The target is a DUF3992 domain-containing protein from Bacillales: MANLGCCSSSSSVNDSVCATVSIVDATTLIPIWENTTNFMINGTILVENNGLTNAWDAGIIINGVVAPVITAAPGESHSITVNNLTSIEVQGSGTGTVNTPVKVSFSLNYNF

The starting binder is an antibody Fv: VH: QVQLQESGPGLVKPSQTLSLTCSFSGFSISEDYGADGWIRQPSGKGLEWLAYIYDNDIKHYNPSLKSRLTISKDTSKNQVSLKITSVTAADTAVYFCARDENRGFQYWGQGTLVTVSS VL: DIQMTQSTSSLSASVGDRVTITCRASQRINKRLAWYQQKPGKAVKLLIYYADKLESGVPSRFSGSGSGTDYTLTISSLQQEDFATYFCQQHFSLPLTFGQGTKLEIK

The predicted pose of the binder on its target:
């Protein structure tokens, strides 16, 4: 049996989650996910704005920091990887007038 | 322990550019997701938020001053800087830097007084 | 812009008193409200975030409450070190805005 050197270990778990939400205004914060554990979690978040003409822009708010870290206009998708992810929220922006379907997909990496 | 310290010129003449630097110790501004801001307080008055810079370099400015403000960061020096152009006496204040990591500014510097005077 | 109003600019109290400081937002802010303590010559200190959550290292005599537009900071039994100026701040939308401050003084 080949030995590739000294074993080092850290435990990690990957979760993949998605949520579909509807943006109806520019003021409502839509909660998507929150870390309620003591584990450090890193994550990659993808927002897909499936809206049509006159739809809202979709903003992703990370860790309760007040302004969106990424914003997707109707028909756009954007992603970001962040360290020490504690929460994900969605907020509309722009001049929309119609309910806007938005899919948020995220991959979580737990370190024990 | 996380510490922030402002440094600035103390005295600036009207129409000049005010430059401020916030130095961080006890963590790297690239390690955890957050945003760094500048807030000022004129003597005997309330606090006014000026600018935000996120760890991914997204920037936001107070609209009332936006054309005069530039915020930047230098991760190699662990510093965040603010410039205010065309200063007047109305820009005389104590200037604070602060870091927002979770629904509020958890860490603040002690502030640096800047006086704009002929 | 969201205006934050602290209707009381100065408040006199004695050690041991229960003190309540109020803050009103010009629109609903979904509990995105923070309370800060400011003393001369010291860094500003976060006390309460998300309207009612106590920041780490802050004494339990401090508490926050409220929803919608009306928020309060309560100090249950005032200590000598609590004489300071207290600011509320909305953390809901940009530009971030602060209340005018409430100075808590020895009676």
């Amino acid at each position: 049996m080949a030995n590739l050197g000294c074993c080092s270990s850290s435990s990690s778990v990957n979760d993949s989650v998605c949520a579909t939400v509807s943006i109806v205004d520019a003021t409502t914060l839509i909660p998507i996910w929150e870390n309620t554990t003591n584990f450090m979690i890193n994550g990659t978040i993808l927002v897909e704005n499936n809206g049509l003409t006159n739809a809202w822009d979709a903003g992703i708010i990370i860790n309760g920091v007040v302004a969106p870290v990424i914003t997707a206009a109707p028909g756009e998708s954007h992603s970001i990887t962040v360290n020490n992810l504690t929460s994900i929220e969605v907020q509309g922006s722009g001049t929309g007038t119609v309910n806007t379907p938005v899919k948020v997909s995220f991959s979580l990496n737990y370190n024990f | 322990q996380v510490q922030l310290q402002e440094s600035g010129p103390g005295l600036v003449k009207p129409s000049q550019t005010l430059s401020l630097t916030c130095s961080f110790s006890g963590f790297s501004i690239s390690e955890d997701y957050g945003a760094d801001g500048w807030i000022r307080q004129p003597s005997g008055k309330g606090l006014e938020w000026l600018a935000y810079i996120y760890d991914n370099d997204i920037k936001h400015y107070n609209p009332s001053l936006k054309s005069r403000l530039t915020i930047s960061k230098d991760t190699s020096k662990n510093q965040v800087s603010l410039k205010i152009t065309s200063v007047t006496a109305a820009d005389t204040a104590v200037y604070f830097c602060a870091r927002d990591e979770n629904r509020g500014f958890q860490y603040w510097g002690q502030g640096t007084l800047v006086t704009v005077s002929s | 812009d969201i205006q934050m109003t602290q209707s009381t600019s100065s408040l006199s109290a004695s050690v041991g008193d229960r003190v309540t400081i109020t803050c009103r937002a010009s629109q609903r802010i979904n509990k995105r409200l923070a309370w800060y303590q400011q003393k001369p010559g010291k860094a500003v200190k976060l006390l309460i975030y998300y309207a009612d959550k106590l920041e780490s290292g802050v004494p339990s005599r401090f508490s926050g409450s409220g929803s919608g537009t009306d928020y309060t900071l309560t100090i249950s039994s005032l200590q000598q070190e609590d004489f300071a100026t207290y600011f509320c701040q909305q953390h809901f939308s940009l530009p971030l805005t602060f209340g005018q401050g409430t100075k808590l003084e020895i009676k």

The site centres on a target loop running from Asn63 through Gly64, Val65, Val66 and Ala67 to Pro68, flanked by the strand residues Ile62 and Val69. Nearby lie the nonpolar Leu29 and Val82 and the polar Asn83, Asn84, Thr86, Ser87 and Glu89. Binder residues are marked VH or VL and numbered sequentially along each chain; unmarked residues belong to the target.

All structures and outcomes here are predictions from a structural model, and none has been verified by measurement. Each step modifies the parent sequence, the best design so far. The first parent has no reliably predicted placement on the target.

Under VH Ile58Lys, the interface is predicted to become weaker. A branched hydrocarbon in CDR-H2 becomes a flexible, positive side chain, but neither version docks convincingly, so contacts cannot explain the result. The parent sequence stands.

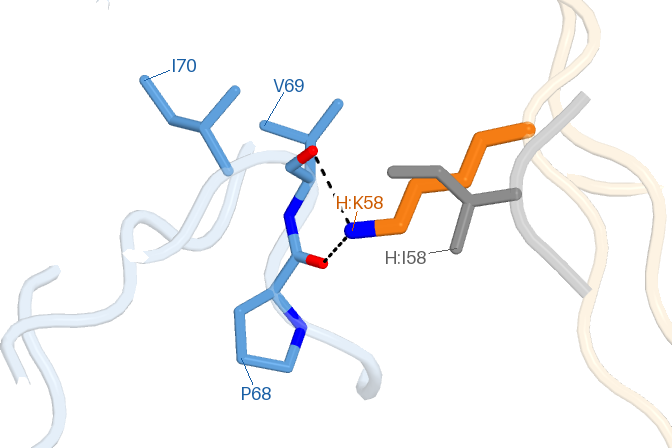
VH Ile58Lys near target Pro68, Val69 and Ile70, with the old side chain in gray, the new one in orange and target residues in blue. In every panel, a dashed line is a polar contact in that particular model; the description keeps to bonds found in a majority of the models.

The model estimates that VH Gly34Glu diminishes binding. The substitution adds bulk and charge to CDR-H1 and restricts its backbone, but with the placement still uncertain, the cause is unknown. Glycine stays.

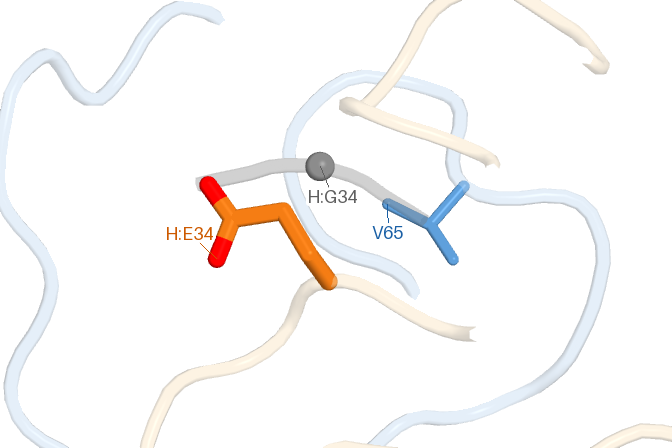
VH Gly34Glu near target Val65.

In the presence of VH Arg103Tyr, predicted binding appears enhanced. A defined complex emerges, in which this CDR-H3 tyrosine lies against Asn63 and Gly64, forms a backbone-to-backbone hydrogen bond with Asn63, and hydrogen-bonds to Ser87 and Glu89. A flat ring with a polar tip plausibly suits this junction of loop and polar strand. The variant becomes the parent sequence.

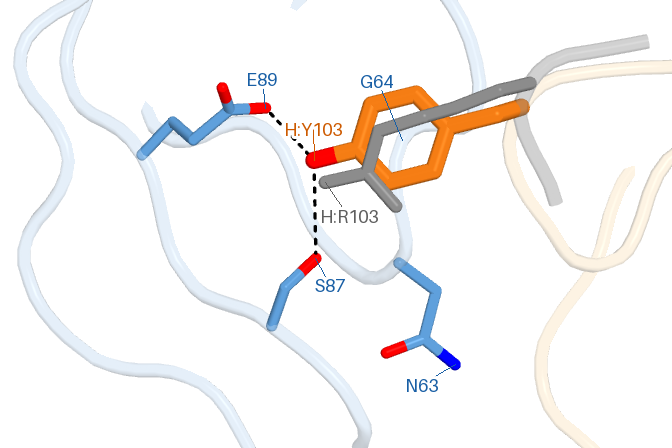
VH Arg103Tyr with target Asn63, Gly64, Ser87 and Glu89.

Under VH Tyr103His, the interface is expected to weaken. Histidine retains only the contact with Gly64, giving up the bonds to Asn63, Ser87 and Glu89. Its shorter side chain probably cannot span loop and strand, and tyrosine is retained.

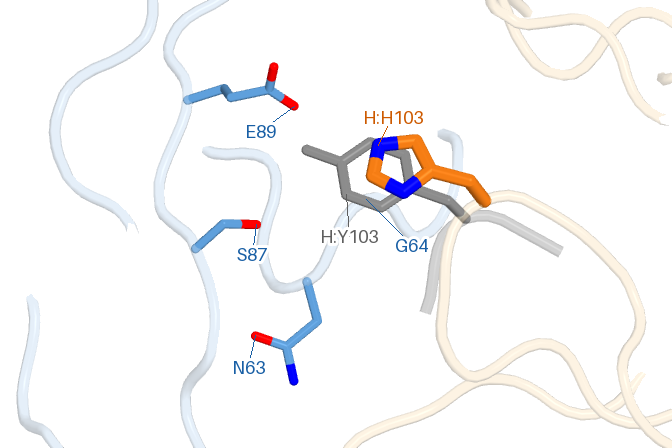
VH Tyr103His with target Asn63, Gly64, Ser87 and Glu89.

The model estimates that VH Tyr54Trp reduces binding. This CDR-H2 tyrosine rests on Val65 and Val69 and hydrogen-bonds to the backbone of Val66 and Ala67. Tryptophan extends the packing to Ile62, Ala67 and Pro68, and bonds to the backbone of Ala67 and Pro68. The broader contacts do not explain the decline, though the larger ring may fit with some strain. The parent sequence is unchanged.

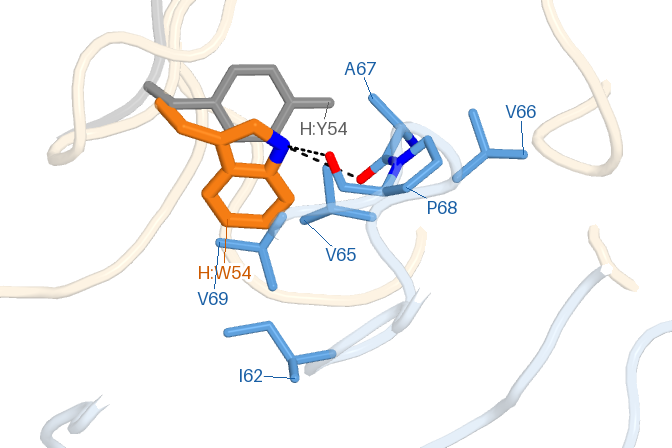
VH Tyr54Trp with target Ile62 and Val65 through Val69.

With VL Arg32Tyr, modelled binding appears greatly diminished. The CDR-L1 arginine lies against Leu29 and forms a salt bridge with Glu89; with tyrosine, the antibody no longer settles into a dependable position. Loss of the charge pair is a likely cause, and arginine stays.

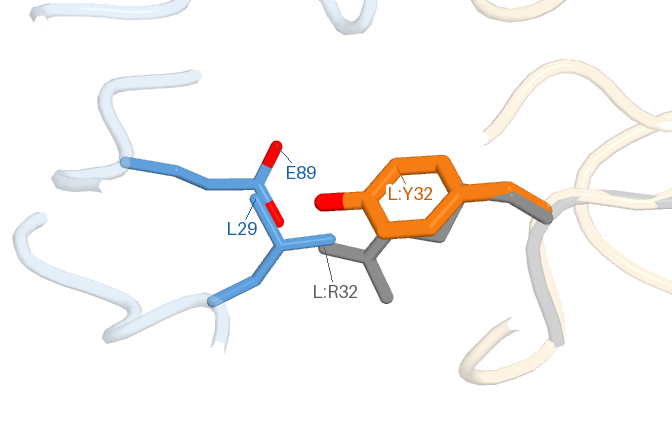
VL Arg32Tyr, superimposed on the parent's pose, with target Leu29 and Glu89.

Under VH Tyr54Phe, the predicted interface becomes stronger. Removing the hydroxyl sacrifices the bonds to the target backbone, but the ring now covers Ala67 as well as Val65 and Val69. Nearby, VH Asn56 gains a hydrogen bond to the Val69 backbone, and VH His60 meets Ala67. Taken with the tryptophan result, this suggests that the patch prefers a moderately sized, wholly nonpolar ring. Phenylalanine is carried forward.

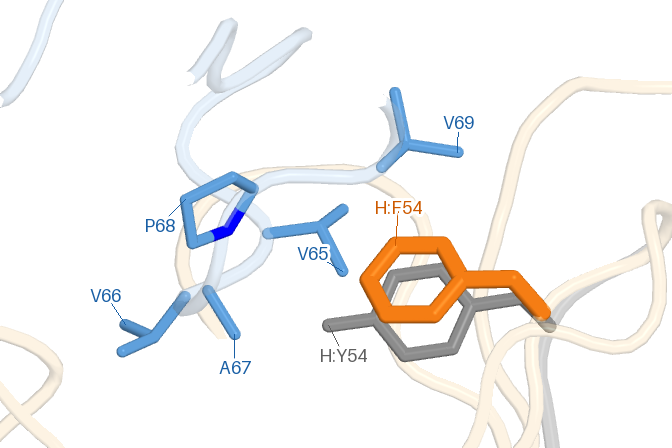
VH Tyr54Phe with target Val65 through Val69.

The model estimates that VL Arg32Glu sharply diminishes binding. A negative charge now sits beside Glu89 in place of the salt bridge, and the hydrogen bonds from VH Tyr33 to Asn83 and from VH Asn102 to Thr86 disappear. Since neutral and acidic replacements both fare badly, positive charge seems important here. Arginine is kept.

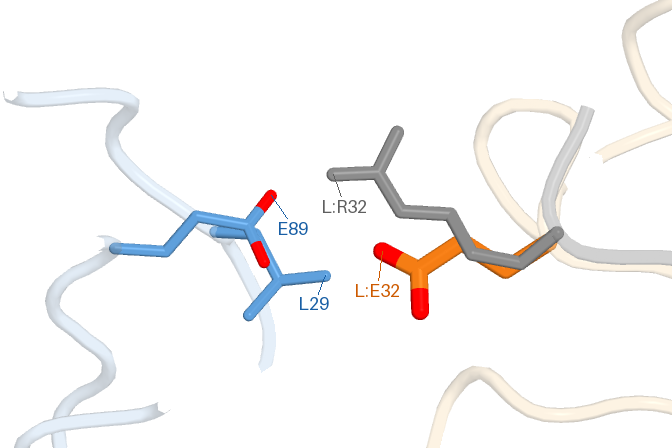
VL Arg32Glu with target Leu29 and Glu89.

In the presence of VL Leu96Pro, computed binding appears enhanced. Either residue contacts Val66 from CDR-L3, and the gains lie elsewhere: VH Tyr52 reaches Ala67, VH Phe54 reaches Pro68, and VH His60 hydrogen-bonds to the Pro68 backbone. Proline's constrained backbone may adjust how the target loop sits between the chains. It enters the parent sequence.

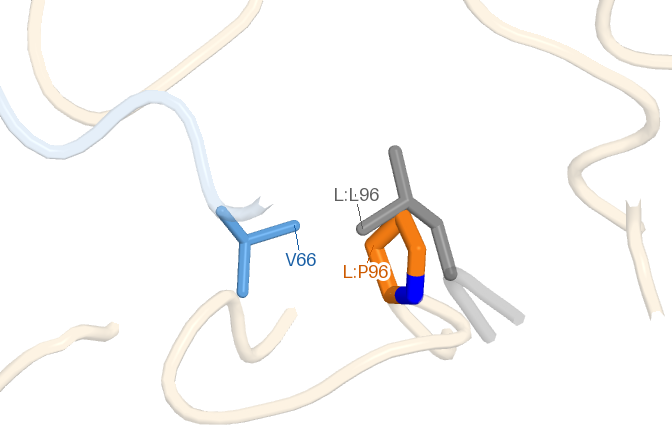
VL Leu96Pro with target Val66.

Under VH Glu101Gly, the interface is predicted to weaken. The CDR-H3 glutamate hydrogen-bonds to Asn63 through its own backbone, whereas glycine only grazes Asn63 and Val65. Glycine has the same backbone groups, so its flexibility may be what costs the bond. The substitution is discarded.

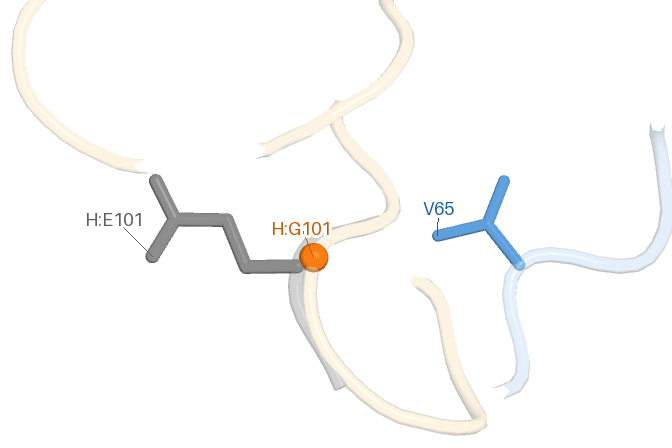
VH Glu101Gly near target Val65.

The model estimates that VH His60Tyr leaves binding essentially unchanged. At this CDR-H2 position, either ring rests on Ala67 and Pro68 and bonds to the Pro68 backbone, so the two seem to do the same job, although VH Phe54 loses touch with Pro68. The parent sequence keeps histidine.

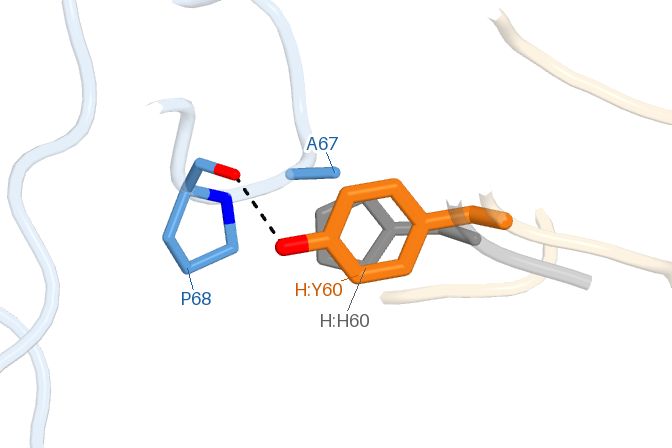
VH His60Tyr with target Ala67 and Pro68.

With VH Ala35Asp + VH Tyr52Phe + VL Leu94Phe, predicted binding appears much diminished. Where alanine only skims Val65, VH Asp35 presses a charged side chain against it. VH residue 52 loses its hold on Val66 and Ala67, and VL residue 94 keeps Ala67 but loses Val66. VH Phe54 also shifts from Val65 and Ala67 toward Ile80, and VH Tyr33 loses its bond to Asn83. Charge against a nonpolar surface could be costly, but no single substitution can be blamed. None is kept.

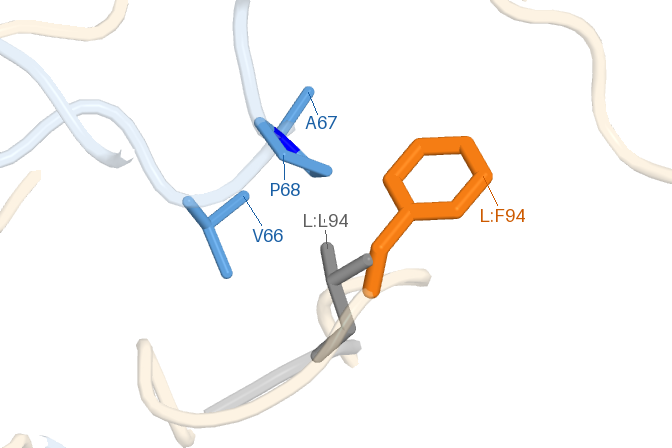
VL Leu94Phe with target Val66, Ala67 and Pro68.

Under VH Tyr33Ala, the modelled interface becomes weaker. This CDR-H1 tyrosine spans Ile62, Asn63, Val65, Val69 and Val82, while its backbone pairs with that of Asn83. Alanine reaches only Val82, and hydrogen bonds rearrange in the other VH loops. A methyl group apparently cannot cover this broad, mostly nonpolar surface, and tyrosine remains.

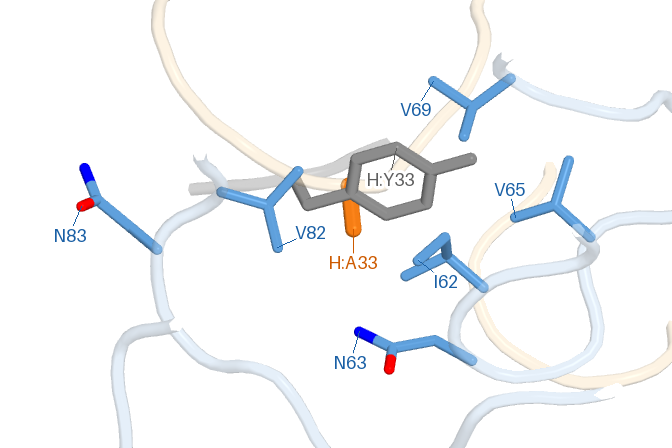
VH Tyr33Ala with target Ile62, Asn63, Val65, Val69, Val82 and Asn83.

The model estimates that VH Ile58Lys + VH His60Tyr + VL His91Arg boosts binding. In CDR-L3, VL His91 merely brushes Gly64 and Val66, whereas arginine hydrogen-bonds to the Gly64 backbone and lies against Val66. VH Tyr60 preserves histidine's contacts, and VH Lys58 stays peripheral. VH Tyr52 loses Ala67, and VH Phe54 loses Pro68. The long, hydrogen-bond-donating arginine is a plausible contributor, but it is never tested alone, so the gain belongs to the combination. All three substitutions are carried forward.

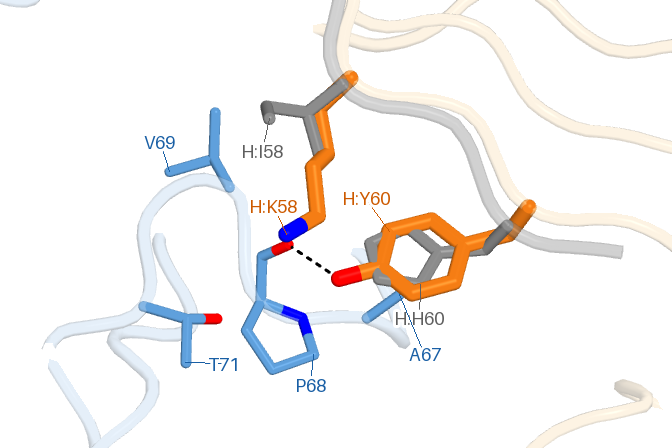
VH Ile58Lys + VH His60Tyr with target Ala67, Pro68, Val69 and Thr71.

In the presence of VH Glu101Gln + VH Gln106Arg + VL Arg91Lys, computed binding appears severely diminished. VH Gln101 loses the backbone bond to Asn63, and VL Lys91 keeps Val66 but loses the bond to Gly64. VH residue 106 has no lasting target contact in either form. The lost bonds to the loop may account for the decline, though the individual effects cannot be separated. The parent sequence stands.

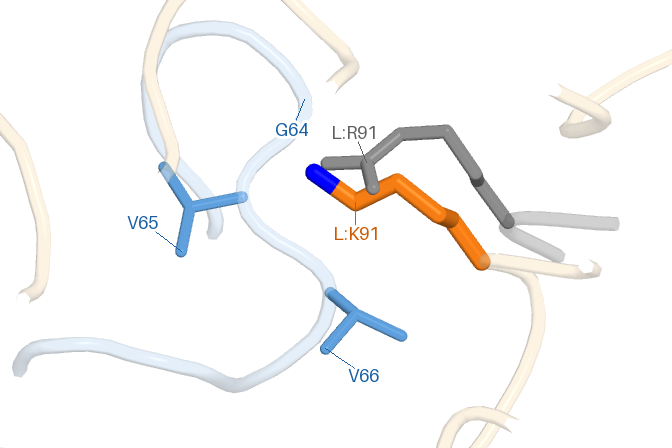
VL Arg91Lys with target Gly64, Val65 and Val66.

Under VH Glu31Leu + VH Tyr52Phe + VH Lys58Ser, the interface is expected to become weaker. VH residue 31 keeps its backbone bond to Asn83, the VH 52 ring moves from Val65 to Val66, and VH Ser58 gains a bond to the Val69 backbone. These contacts offer no clear reason for the loss. The substitutions are discarded.

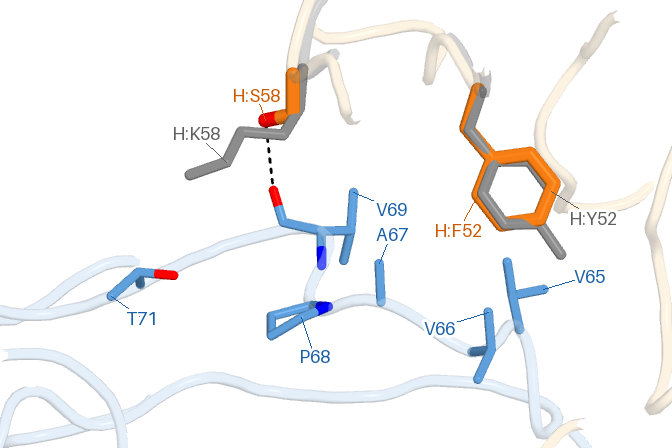
VH Tyr52Phe + VH Lys58Ser with target Val65 through Val69 and Thr71.

The best design overall carries VH Tyr54Phe + VH Ile58Lys + VH His60Tyr + VH Arg103Tyr + VL His91Arg + VL Leu96Pro. It has a confidently modelled interface and is predicted to bind far better than the starting antibody.

Its sequence is: VH: QVQLQESGPGLVKPSQTLSLTCSFSGFSISEDYGADGWIRQPSGKGLEWLAYIFDNDKKYYNPSLKSRLTISKDTSKNQVSLKITSVTAADTAVYFCARDENYGFQYWGQGTLVTVSS VL: DIQMTQSTSSLSASVGDRVTITCRASQRINKRLAWYQQKPGKAVKLLIYYADKLESGVPSRFSGSGSGTDYTLTISSLQQEDFATYFCQQRFSLPPTFGQGTKLEIK

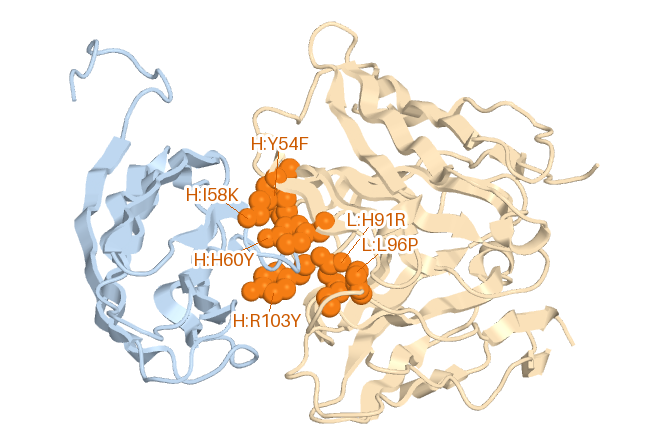
The final complex, with the target in pale blue, the binder in pale orange and side chains that differ from the start as orange spheres.

The predictions favor a binder that covers the nonpolar side chains from target Ile62 to Val69 while hydrogen-bonding to that segment's backbone. Aromatic rings supply much of the cover: tyrosine at VH 33, phenylalanine at VH 54, and histidine or tyrosine at VH 60. Around Val66, the model prefers proline at VL 96 and, within the combination tested, arginine at VL 91. At the polar edge, it favors tyrosine at VH 103 to link Asn63 with Ser87, and arginine at VL 32 to pair with Glu89.

The predictions argue against removing or reversing that positive charge, shrinking VH 33 or VH 103, enlarging VH 54 to tryptophan, or placing glycine at VH 101. Aspartate against Val65 and phenylalanine at VH 52 are also suspect, though both appear only alongside other substitutions.